Shaping a nanobody against a DUF3795 domain-containing protein

Target, a DUF3795 domain-containing protein from Phycisphaerae: MEPIVAKCGYRCDLCLFFEANFAGGPGPDRISEAFARYYDCQLAPEAIRPCKGCHEGAEAPDKDCRVYPCVREKGLQNCGQCPAFGCETLKTRMDVVEECLAKHPNVSEEDYRLFFGPYLSRAPLTEIHRSARD

Starting nanobody: QVQLVESGGGLVQPGGSLRLSCAASGFAYREKKFSWVRQAPGEGFEWVSSIVLHNRVEDGDSAKGRFTTSRDDAKNTLYLQMSNLQPEDTGVYYCATYKHVYGYQALHSWGQGTQVTVSS

Predicted structure:
Amino acid sequence: MEPIVAKCGYRCDLCLFFEANFAGGPGPDRISEAFARYYDCQLAPEAIRPCKGCHEGAEAPDKDCRVYPCVREKGLQNCGQCPAFGCETLKTRMDVVEECLAKHPNVSEEDYRLFFGPYLSRAPLTEIHRSARD
Amino acid sequence: QVQLVESGGGLVQPGGSLRLSCAASGFAYREKKFSWVRQAPGEGFEWVSSIVLHNRVEDGDSAKGRFTTSRDDAKNTLYLQMSNLQPEDTGVYYCATYKHVYGYQALHSWGQGTQVTVSS
Repeated sequence: MEPIVAKCGYRCDLCLFFEANFAGGPGPDRISEAFARYYDCQLAPEAIRPCKGCHEGAEAPDKDCRVYPCVREKGLQNCGQCPAFGCETLKTRMDVVEECLAKHPNVSEEDYRLFFGPYLSRAPLTEIHRSARD
Repeated sequence: QVQLVESGGGLVQPGGSLRLSCAASGFAYREKKFSWVRQAPGEGFEWVSSIVLHNRVEDGDSAKGRFTTSRDDAKNTLYLQMSNLQPEDTGVYYCATYKHVYGYQALHSWGQGTQVTVSS
């Protein structure tokens, strides 16, 4: 599958919530347990549903997402192309995943691939930003 | 670390009013989503309202027409103005905040709550 980079830098092609991946994924119970175990927060299994992505959709995948309307209004493909790259909104999203991963140095390769890797957006967005300035 | 402290609860007669406050401290207050949630004795939690950046407020069924949710970013304080209170509004009121993970706003922290009692 070709890489699909969300407006916030997540890899939708690798995302366990993306509708193409959801049916074959770990399932709502395991995802809910991962939120509690790795991210110290609560998400009920009943709230977990497939995501259609944000690149060609009419509406934001998450109604509270602040990245989607910002990137759309600026006519960009993602935050890496923004002159204000690294703003507080984006930084907050990137920091959550990195900080939570840092607390679990012994995470299994499978759990890393499922619950961290697709959402580590700093490096890919930094590369996009550097390339856009050239 | 986000810390949340609710206050302003008390005993009020039916039809009365109360203003609850939630003092928030820690990290980037203006970027956070907050909610008011309540729990009646022996019941589950009920979502009352949510507020995100600026004045974007979503009200639950119990709040529509009677409660107003607001925030004062200069004081890092969230408010719930309640009017026309009824015995069914009795319970412990909590403010809650969320962690944005994978496009979800997942419950992260809440305060110890403030008691609201509506009785004659």

The site has a hydrophobic patch formed by target Phe17, Phe35, Tyr39, Leu43, Ile48, Phe115 and Tyr119, and a charged region that includes target Asp62, Asp64, Arg66 and Arg93. The binder's CDR3 loop covers the patch, while CDR1 and CDR2 meet the charged region. Numbering runs sequentially along each chain and follows no antibody scheme.

All structures and outcomes here are computed predictions, with no experiment behind them. Each trial changes binder residues in the parent, meaning the best design so far.

Problem 1. Leu53 rests against target Arg66. Tyr102 sits among target Phe17, Phe35, Tyr39, Phe115 and Tyr119, while Tyr104 meets target Phe17, Phe35, Leu43 and Ile48 and hydrogen-bonds to the Arg49 backbone. What follows from Leu53 to Trp, Tyr102 to His and Tyr104 to Phe?

Solution. The modelled interaction gets stronger, and all three changes carry forward. Trp53 adds contact with target Cys65. His102 keeps the tyrosine's neighbors and its hydrogen bonds to target Tyr39 and the Phe115 backbone. Phe104 retains the packing without the hydrogen bond, suggesting that the hydroxyl is dispensable. No single change can be credited.

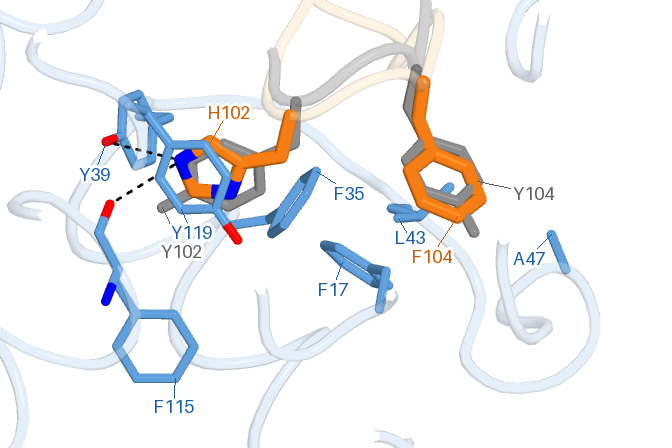
Tyr102 to His and Tyr104 to Phe, with old side chains gray, new ones orange, and target residues including Phe17, Phe35 and Tyr39 blue. These views use one predicted model apiece and draw its polar contacts as dashes; the text goes by what most predictions agree on, which may be fewer bonds.

Problem 2. Ala106 lies against target Phe35 and Cys41. How does Ala106 to Leu fare?

Solution. It falls far behind in the prediction, and the binder can no longer be placed reliably. The space probably fits a methyl group but not a branched chain.

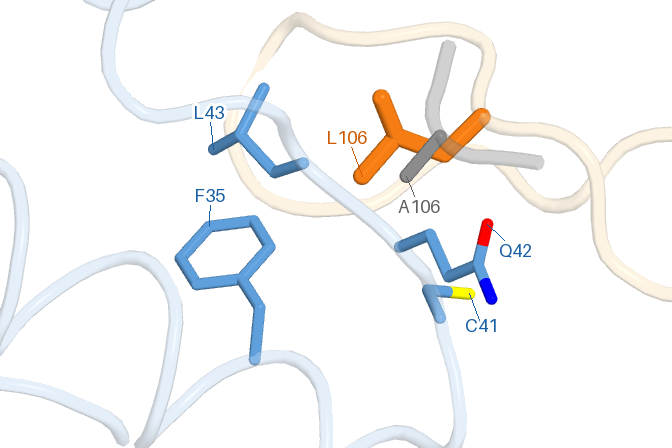
Ala106 to Leu beside target Phe35, Cys41, Gln42 and Leu43.

Problem 3. Trp53 contacts target Cys65 and Arg66. What does Trp53 to Tyr do?

Solution. The prediction is essentially level, and Trp53 stays. Tyrosine still lies against target Arg66 and hydrogen-bonds to the Cys65 backbone. Either aromatic ring seems a suitable partner for the arginine.

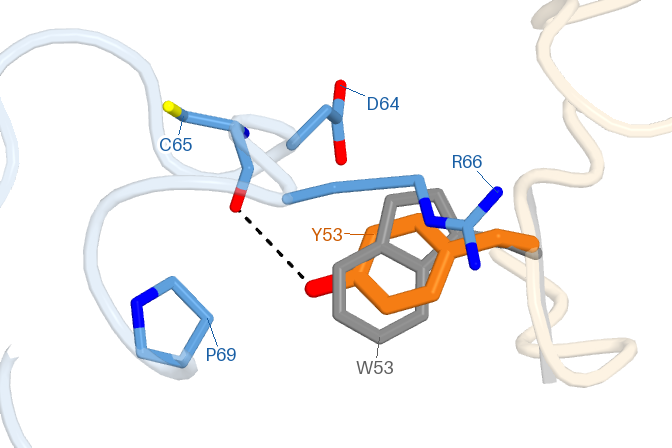
Trp53 to Tyr near target Asp64, Cys65 and Arg66.

Problem 4. His102 sits in the target's aromatic cluster, hydrogen-bonded to Tyr39 and the Phe115 backbone. What happens with His102 to Met?

Solution. Methionine is favored by the calculation and joins the parent. It touches the same aromatic residues without the hydrogen bonds. Binder Lys99 and Val101 gain contact with target Cys41, and binder His100 recovers a hydrogen bond to target Asp62 lost in the first trial. A flexible nonpolar chain may suit these rings better than a polar imidazole.

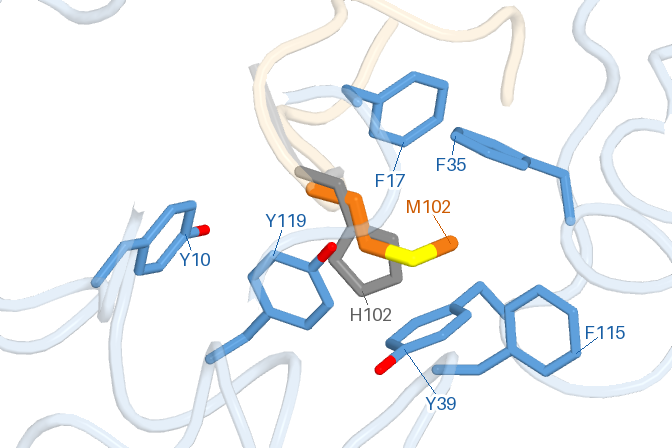
His102 to Met among target Phe17, Phe35, Tyr39, Phe115 and Tyr119.

Problem 5. Leu107 leans on target Gln42, and their backbones hydrogen-bond. How does Leu107 to His compare?

Solution. The modelled interaction gets weaker. The backbone bond survives but the packing goes, which suggests that the side chain's fit against target Gln42 matters too.

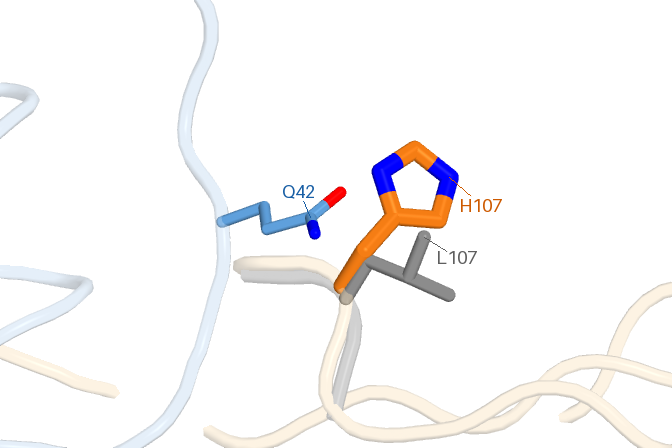
Leu107 to His beside target Gln42.

Problem 6. Ala28 grazes target Glu88 and Thr92, His100 touches target Tyr10 and hydrogen-bonds to Asp62 and Arg93, and Met102 occupies the aromatic cluster. What comes of Ala28 to Pro, His100 to Asp and Met102 to Gly?

Solution. The calculation strongly disfavors this set. Pro28 remains peripheral. Asp100 forms a salt bridge with target Arg93 but brings its negative charge near Asp62, and Gly102 gives up nearly all the aromatic contact. Repulsion and an emptied pocket could both contribute.

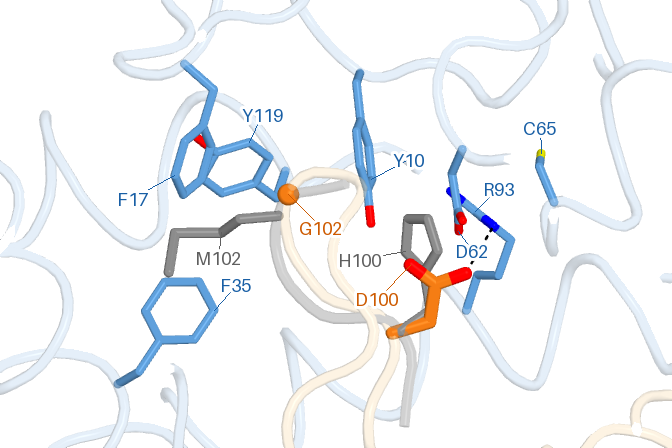
Met102 to Gly and His100 to Asp, with target Phe17, Asp62, Arg93 and Tyr119.

Problem 7. Val52 touches target Asp64, Val101 meets target Phe35, Tyr39 and Cys41, and Leu107 pairs with target Gln42. What is the effect of Val52 to Ile, Val101 to Tyr and Leu107 to Arg?

Solution. The variant comes out far behind, with no dependable predicted arrangement. Crowding by Tyr101 is plausible, but there are no contacts to settle the cause.

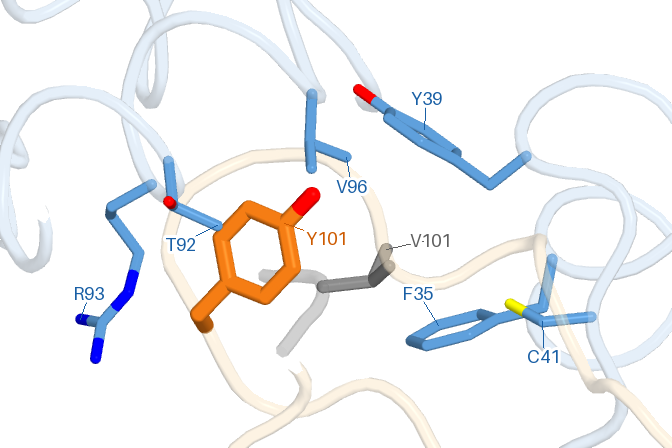
Val101 to Tyr, overlaid on the parent's pose, with target Phe35, Tyr39 and Cys41.

Problem 8. Gly103 and Leu107 make backbone-to-backbone hydrogen bonds with target Asp62 and Gln42, respectively. How do Gly103 to Pro and Leu107 to His fare?

Solution. They are heavily disfavored by the calculation, which finds no clear binding geometry. His107 is already unfavorable alone. Proline likely adds to the cost, since it restricts the backbone and lacks an amide hydrogen.

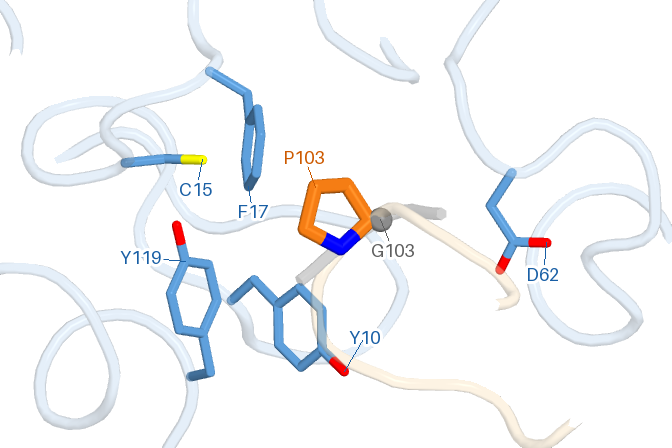
Gly103 to Pro near target Tyr10, Phe17 and Asp62.

Problem 9. Arg56 forms a salt bridge with target Asp64. Lys99 touches target Cys41 and hydrogen-bonds to the Tyr39 backbone, and Gly103 bonds to target Asp62. What about Arg56 to Lys, Lys99 to Thr and Gly103 to His?

Solution. This design comes out behind in the prediction. Lys56 loses the salt bridge, Thr99 meets target Val96 instead of the old partners, and His103 trades the backbone bond for contact with target Tyr10, Phe17 and Cys51. The new packing apparently does not repay the lost polar links.

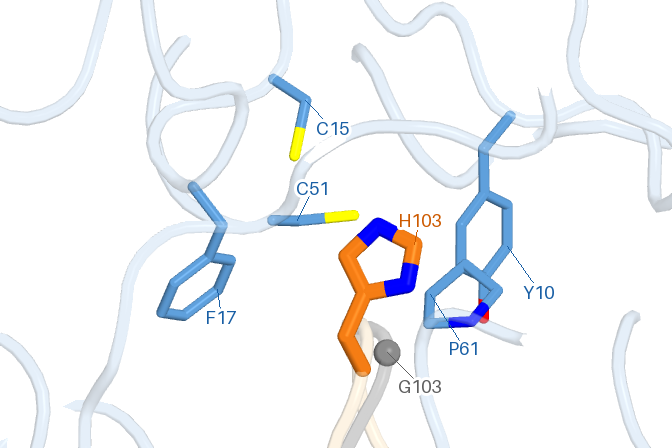
Gly103 to His with target Tyr10, Phe17 and Cys51.

Problem 10. Val52 contacts target Asp64, and Leu107 lies along target Gln42. What do Val52 to Pro and Leu107 to Phe bring?

Solution. The pair comes out ahead in the prediction and enters the parent. Both positions keep their contacts. Binder Arg30 gains a hydrogen bond from its backbone to target Arg66, and Trp53 swaps a bond to the target Asp64 backbone for packing against that residue. Proline may steady CDR2 and phenylalanine may cover Gln42 better, but their shares cannot be separated.

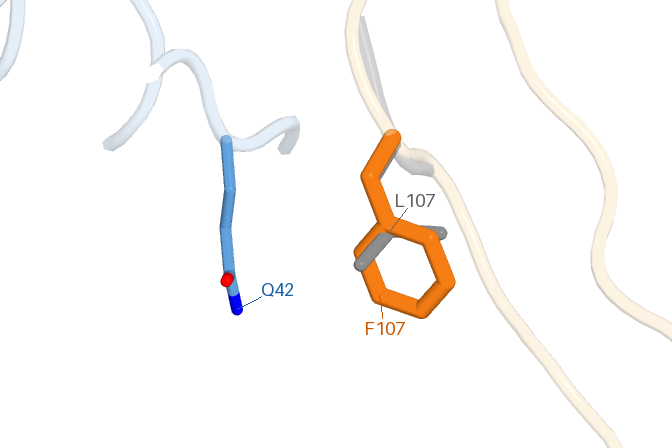
Leu107 to Phe beside target Gln42.

Problem 11. Val101 and Met102 both touch target Phe35 and Tyr39, among others, while Phe104 spans target Phe17, Phe35, Leu43, Ile48 and Pro61. What follows from Val101 to Leu, Met102 to His and Phe104 to Leu?

Solution. The modelled interaction gets much weaker. Leu101 keeps the valine's partners, His102 hydrogen-bonds to the target Phe115 backbone in place of packing there, and Leu104 misses target Ile48 and Pro61. Binder Arg56 also loses its salt bridge. Thinner coverage of the hydrophobic patch is a likely contributor.

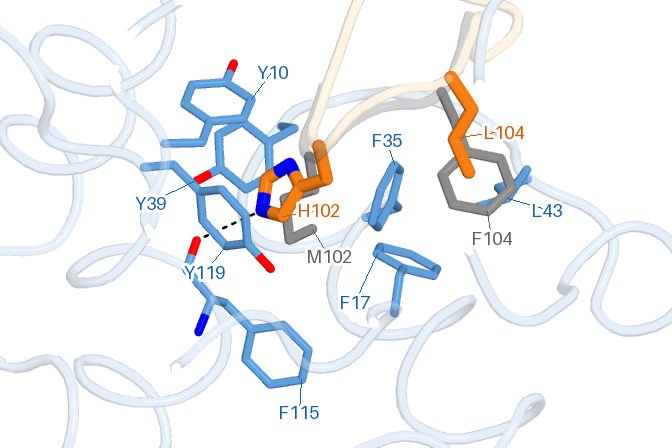
Met102 to His and Phe104 to Leu among target Phe17, Phe35, Leu43 and Phe115.

Problem 12. Gly103 bonds to the target Asp62 backbone, and Phe104 lies across the hydrophobic patch. How do Gly103 to Asp and Phe104 to Leu compare with the parent?

Solution. The prediction puts them far behind. Asp103 loses the backbone bond and only brushes its neighbors, Leu104 retains just target Phe17 and Leu43, and the binder's Arg56 salt bridge disappears. Placing a carboxylate near target Asp62 may compound the lost packing.

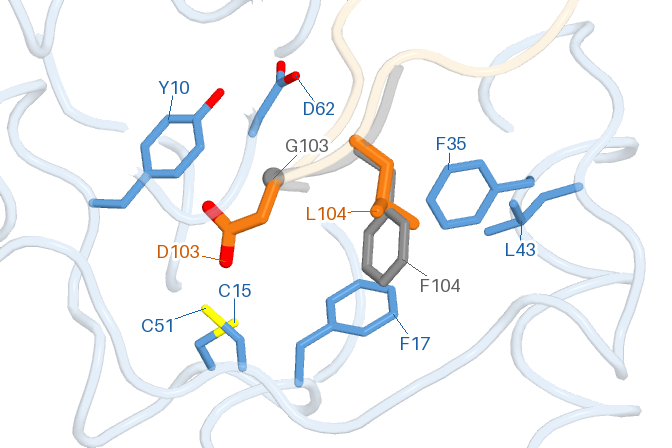
Gly103 to Asp and Phe104 to Leu with target Phe17, Phe35, Leu43 and Asp62.

Problem 13. Lys99 bonds to the target Tyr39 backbone, and Val101 nestles against target Phe35, Tyr39 and Cys41. What happens with Lys99 to Leu and Val101 to Ile?

Solution. The result is a weaker modelled interaction. Leu99 touches target Cys41 but lacks the hydrogen bond, while Ile101 keeps the aromatic contacts and loses Cys41. Either loss could be responsible.

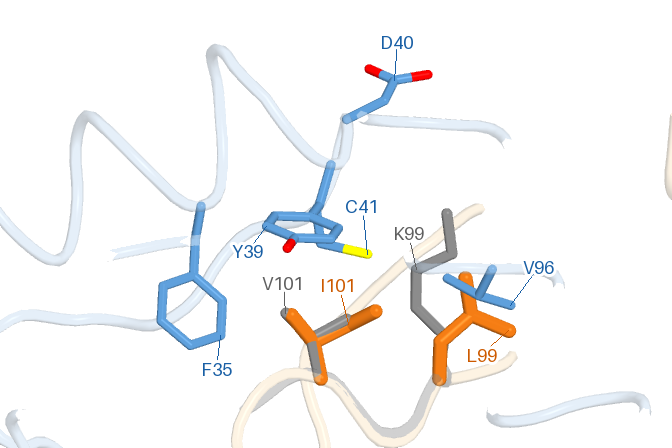
Lys99 to Leu and Val101 to Ile near target Phe35, Tyr39 and Cys41.

Problem 14. Gly103 meets target Asp62 backbone to backbone. What does Gly103 to Trp do by itself?

Solution. It is strongly disfavored by the calculation. The indole contacts target Tyr10, Cys15, Phe17, Pro61 and Asp62, yet the backbone bond is gone, as is the binder's Arg56 salt bridge. Glycine probably allows a close backbone approach that added surface cannot replace.

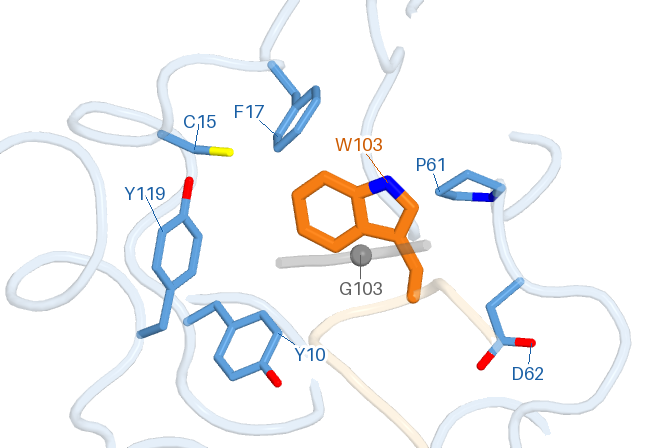
Gly103 to Trp among target Tyr10, Cys15, Phe17, Pro61 and Asp62.

Problem 15. Arg56 pairs with target Asp64, and Phe104 touches target Phe17, Phe35, Leu43, Ile48 and Pro61. What comes of Arg56 to Thr and Phe104 to Leu?

Solution. The variant trails the parent in the prediction. Thr56 has no lasting contact, Leu104 reaches only target Phe17 and Leu43, and binder Glu31 lets go of target Glu88 and Thr89. Both replacements may be too short for their roles.

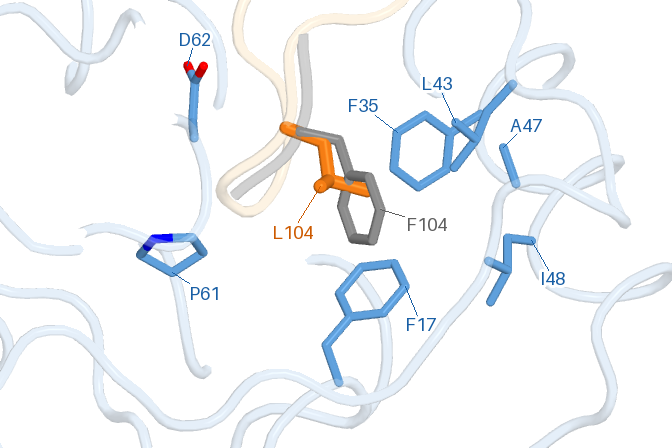
Phe104 to Leu with target Phe17, Phe35, Leu43, Ile48 and Pro61.

Problem 16. Pro52 touches target Asp64, Ala106 abuts target Phe35 and Cys41, and Phe107 lies along target Gln42. How do Pro52 to Leu, Ala106 to His and Phe107 to Ile fare?

Solution. They land far behind in the prediction, leaving the binder's placement uncertain. Bulk at position 106 is a reasonable suspect, given the effect of leucine there alone.

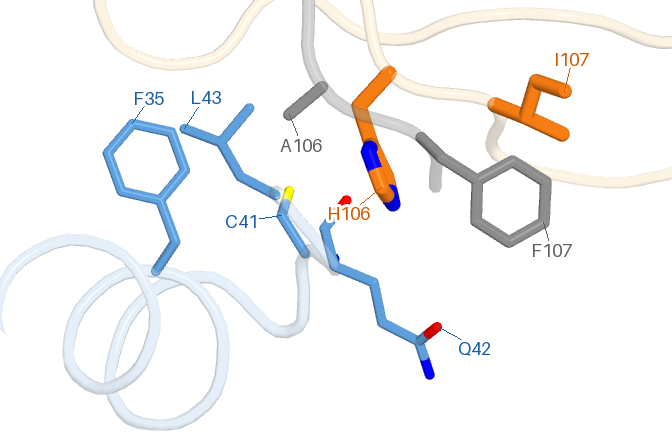
Ala106 to His and Phe107 to Ile beside target Phe35, Cys41 and Gln42.

Problem 17. Ala28 skims target Glu88 and Thr92, His100 links target Asp62 and Arg93, and Val101 rests on target Phe35, Tyr39 and Cys41. What about Ala28 to Ile, His100 to Tyr and Val101 to Trp?

Solution. The calculation disfavors them by a wide margin and yields no trustworthy complex. Adjacent large rings may overcrowd CDR3, though the cause is unresolved.

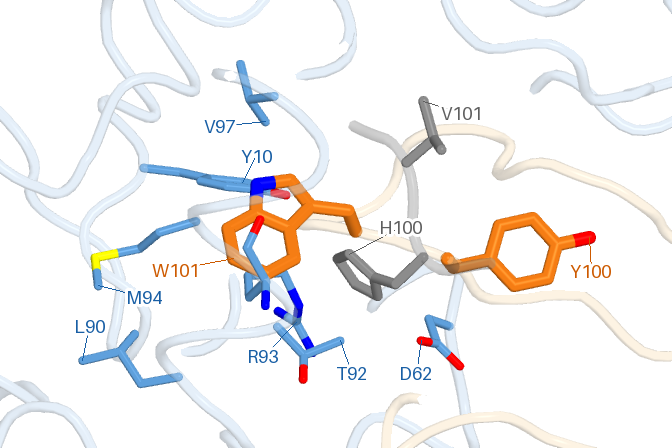
His100 to Tyr and Val101 to Trp, overlaid on the parent's pose, with target Tyr10, Asp62 and Arg93.

Problem 18. Val101 and Ala106 both contact target Phe35 and Cys41. What follows from Val101 to Ala and Ala106 to Tyr?

Solution. The modelled interaction gets far weaker, and no well-defined arrangement emerges. Position 106 again appears short of room, and trimming position 101 brings no rescue.

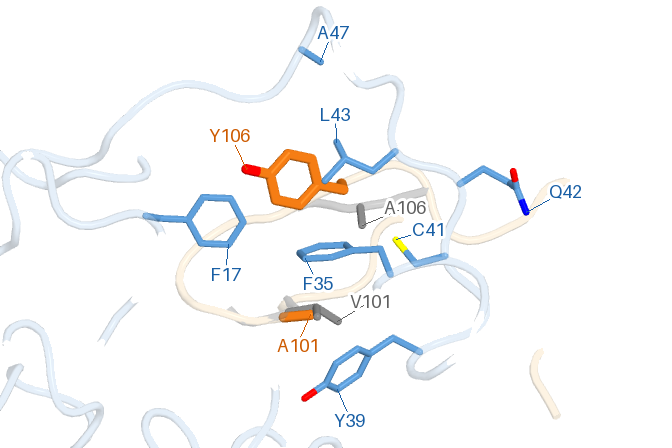
Val101 to Ala and Ala106 to Tyr near target Phe35, Tyr39 and Cys41.

The best design is the parent formed in trial 10, which comes out far ahead of the start in the prediction and has a confidently modelled interface. It carries Val52 to Pro, Leu53 to Trp, Tyr102 to Met, Tyr104 to Phe and Leu107 to Phe.

Final nanobody: QVQLVESGGGLVQPGGSLRLSCAASGFAYREKKFSWVRQAPGEGFEWVSSIPWHNRVEDGDSAKGRFTTSRDDAKNTLYLQMSNLQPEDTGVYYCATYKHVMGFQAFHSWGQGTQVTVSS

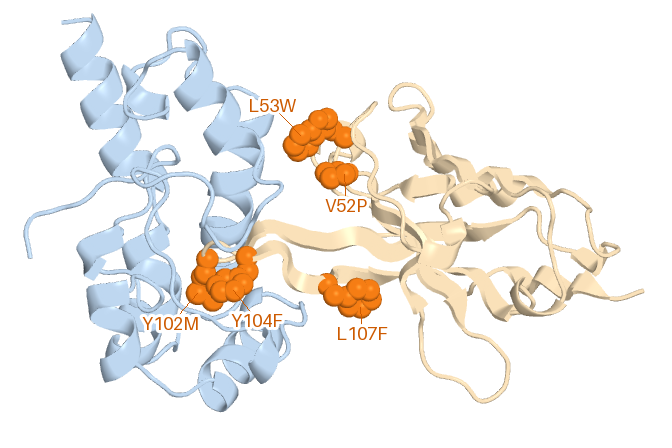
The final complex, with the target pale blue, the binder pale orange, and side chains that differ from the start as orange spheres.

Against this target, the predictions favor a CDR3 that covers the hydrophobic patch with methionine at binder position 102, phenylalanine at 104 and a compact valine at 101. They favor glycine at 103 for its backbone bond to target Asp62, alanine at 106, and a hydrophobic residue such as phenylalanine at 107 along target Gln42. Around this core, the favored design has Pro52, an aromatic ring at 53, and polar links from binder His100 to target Asp62 and Arg93, Lys99 to the target Tyr39 backbone, Lys33 and Arg56 to target Asp64, and Glu31 to target Arg66.

The predictions most clearly disfavor bulk at binder positions 103 and 106, and more mildly histidine at 107. Leucine at 104, glycine at 102, aspartate at 100 and replacements of Arg56, Lys99 or Val101 also look best avoided, although that evidence comes only from combined changes.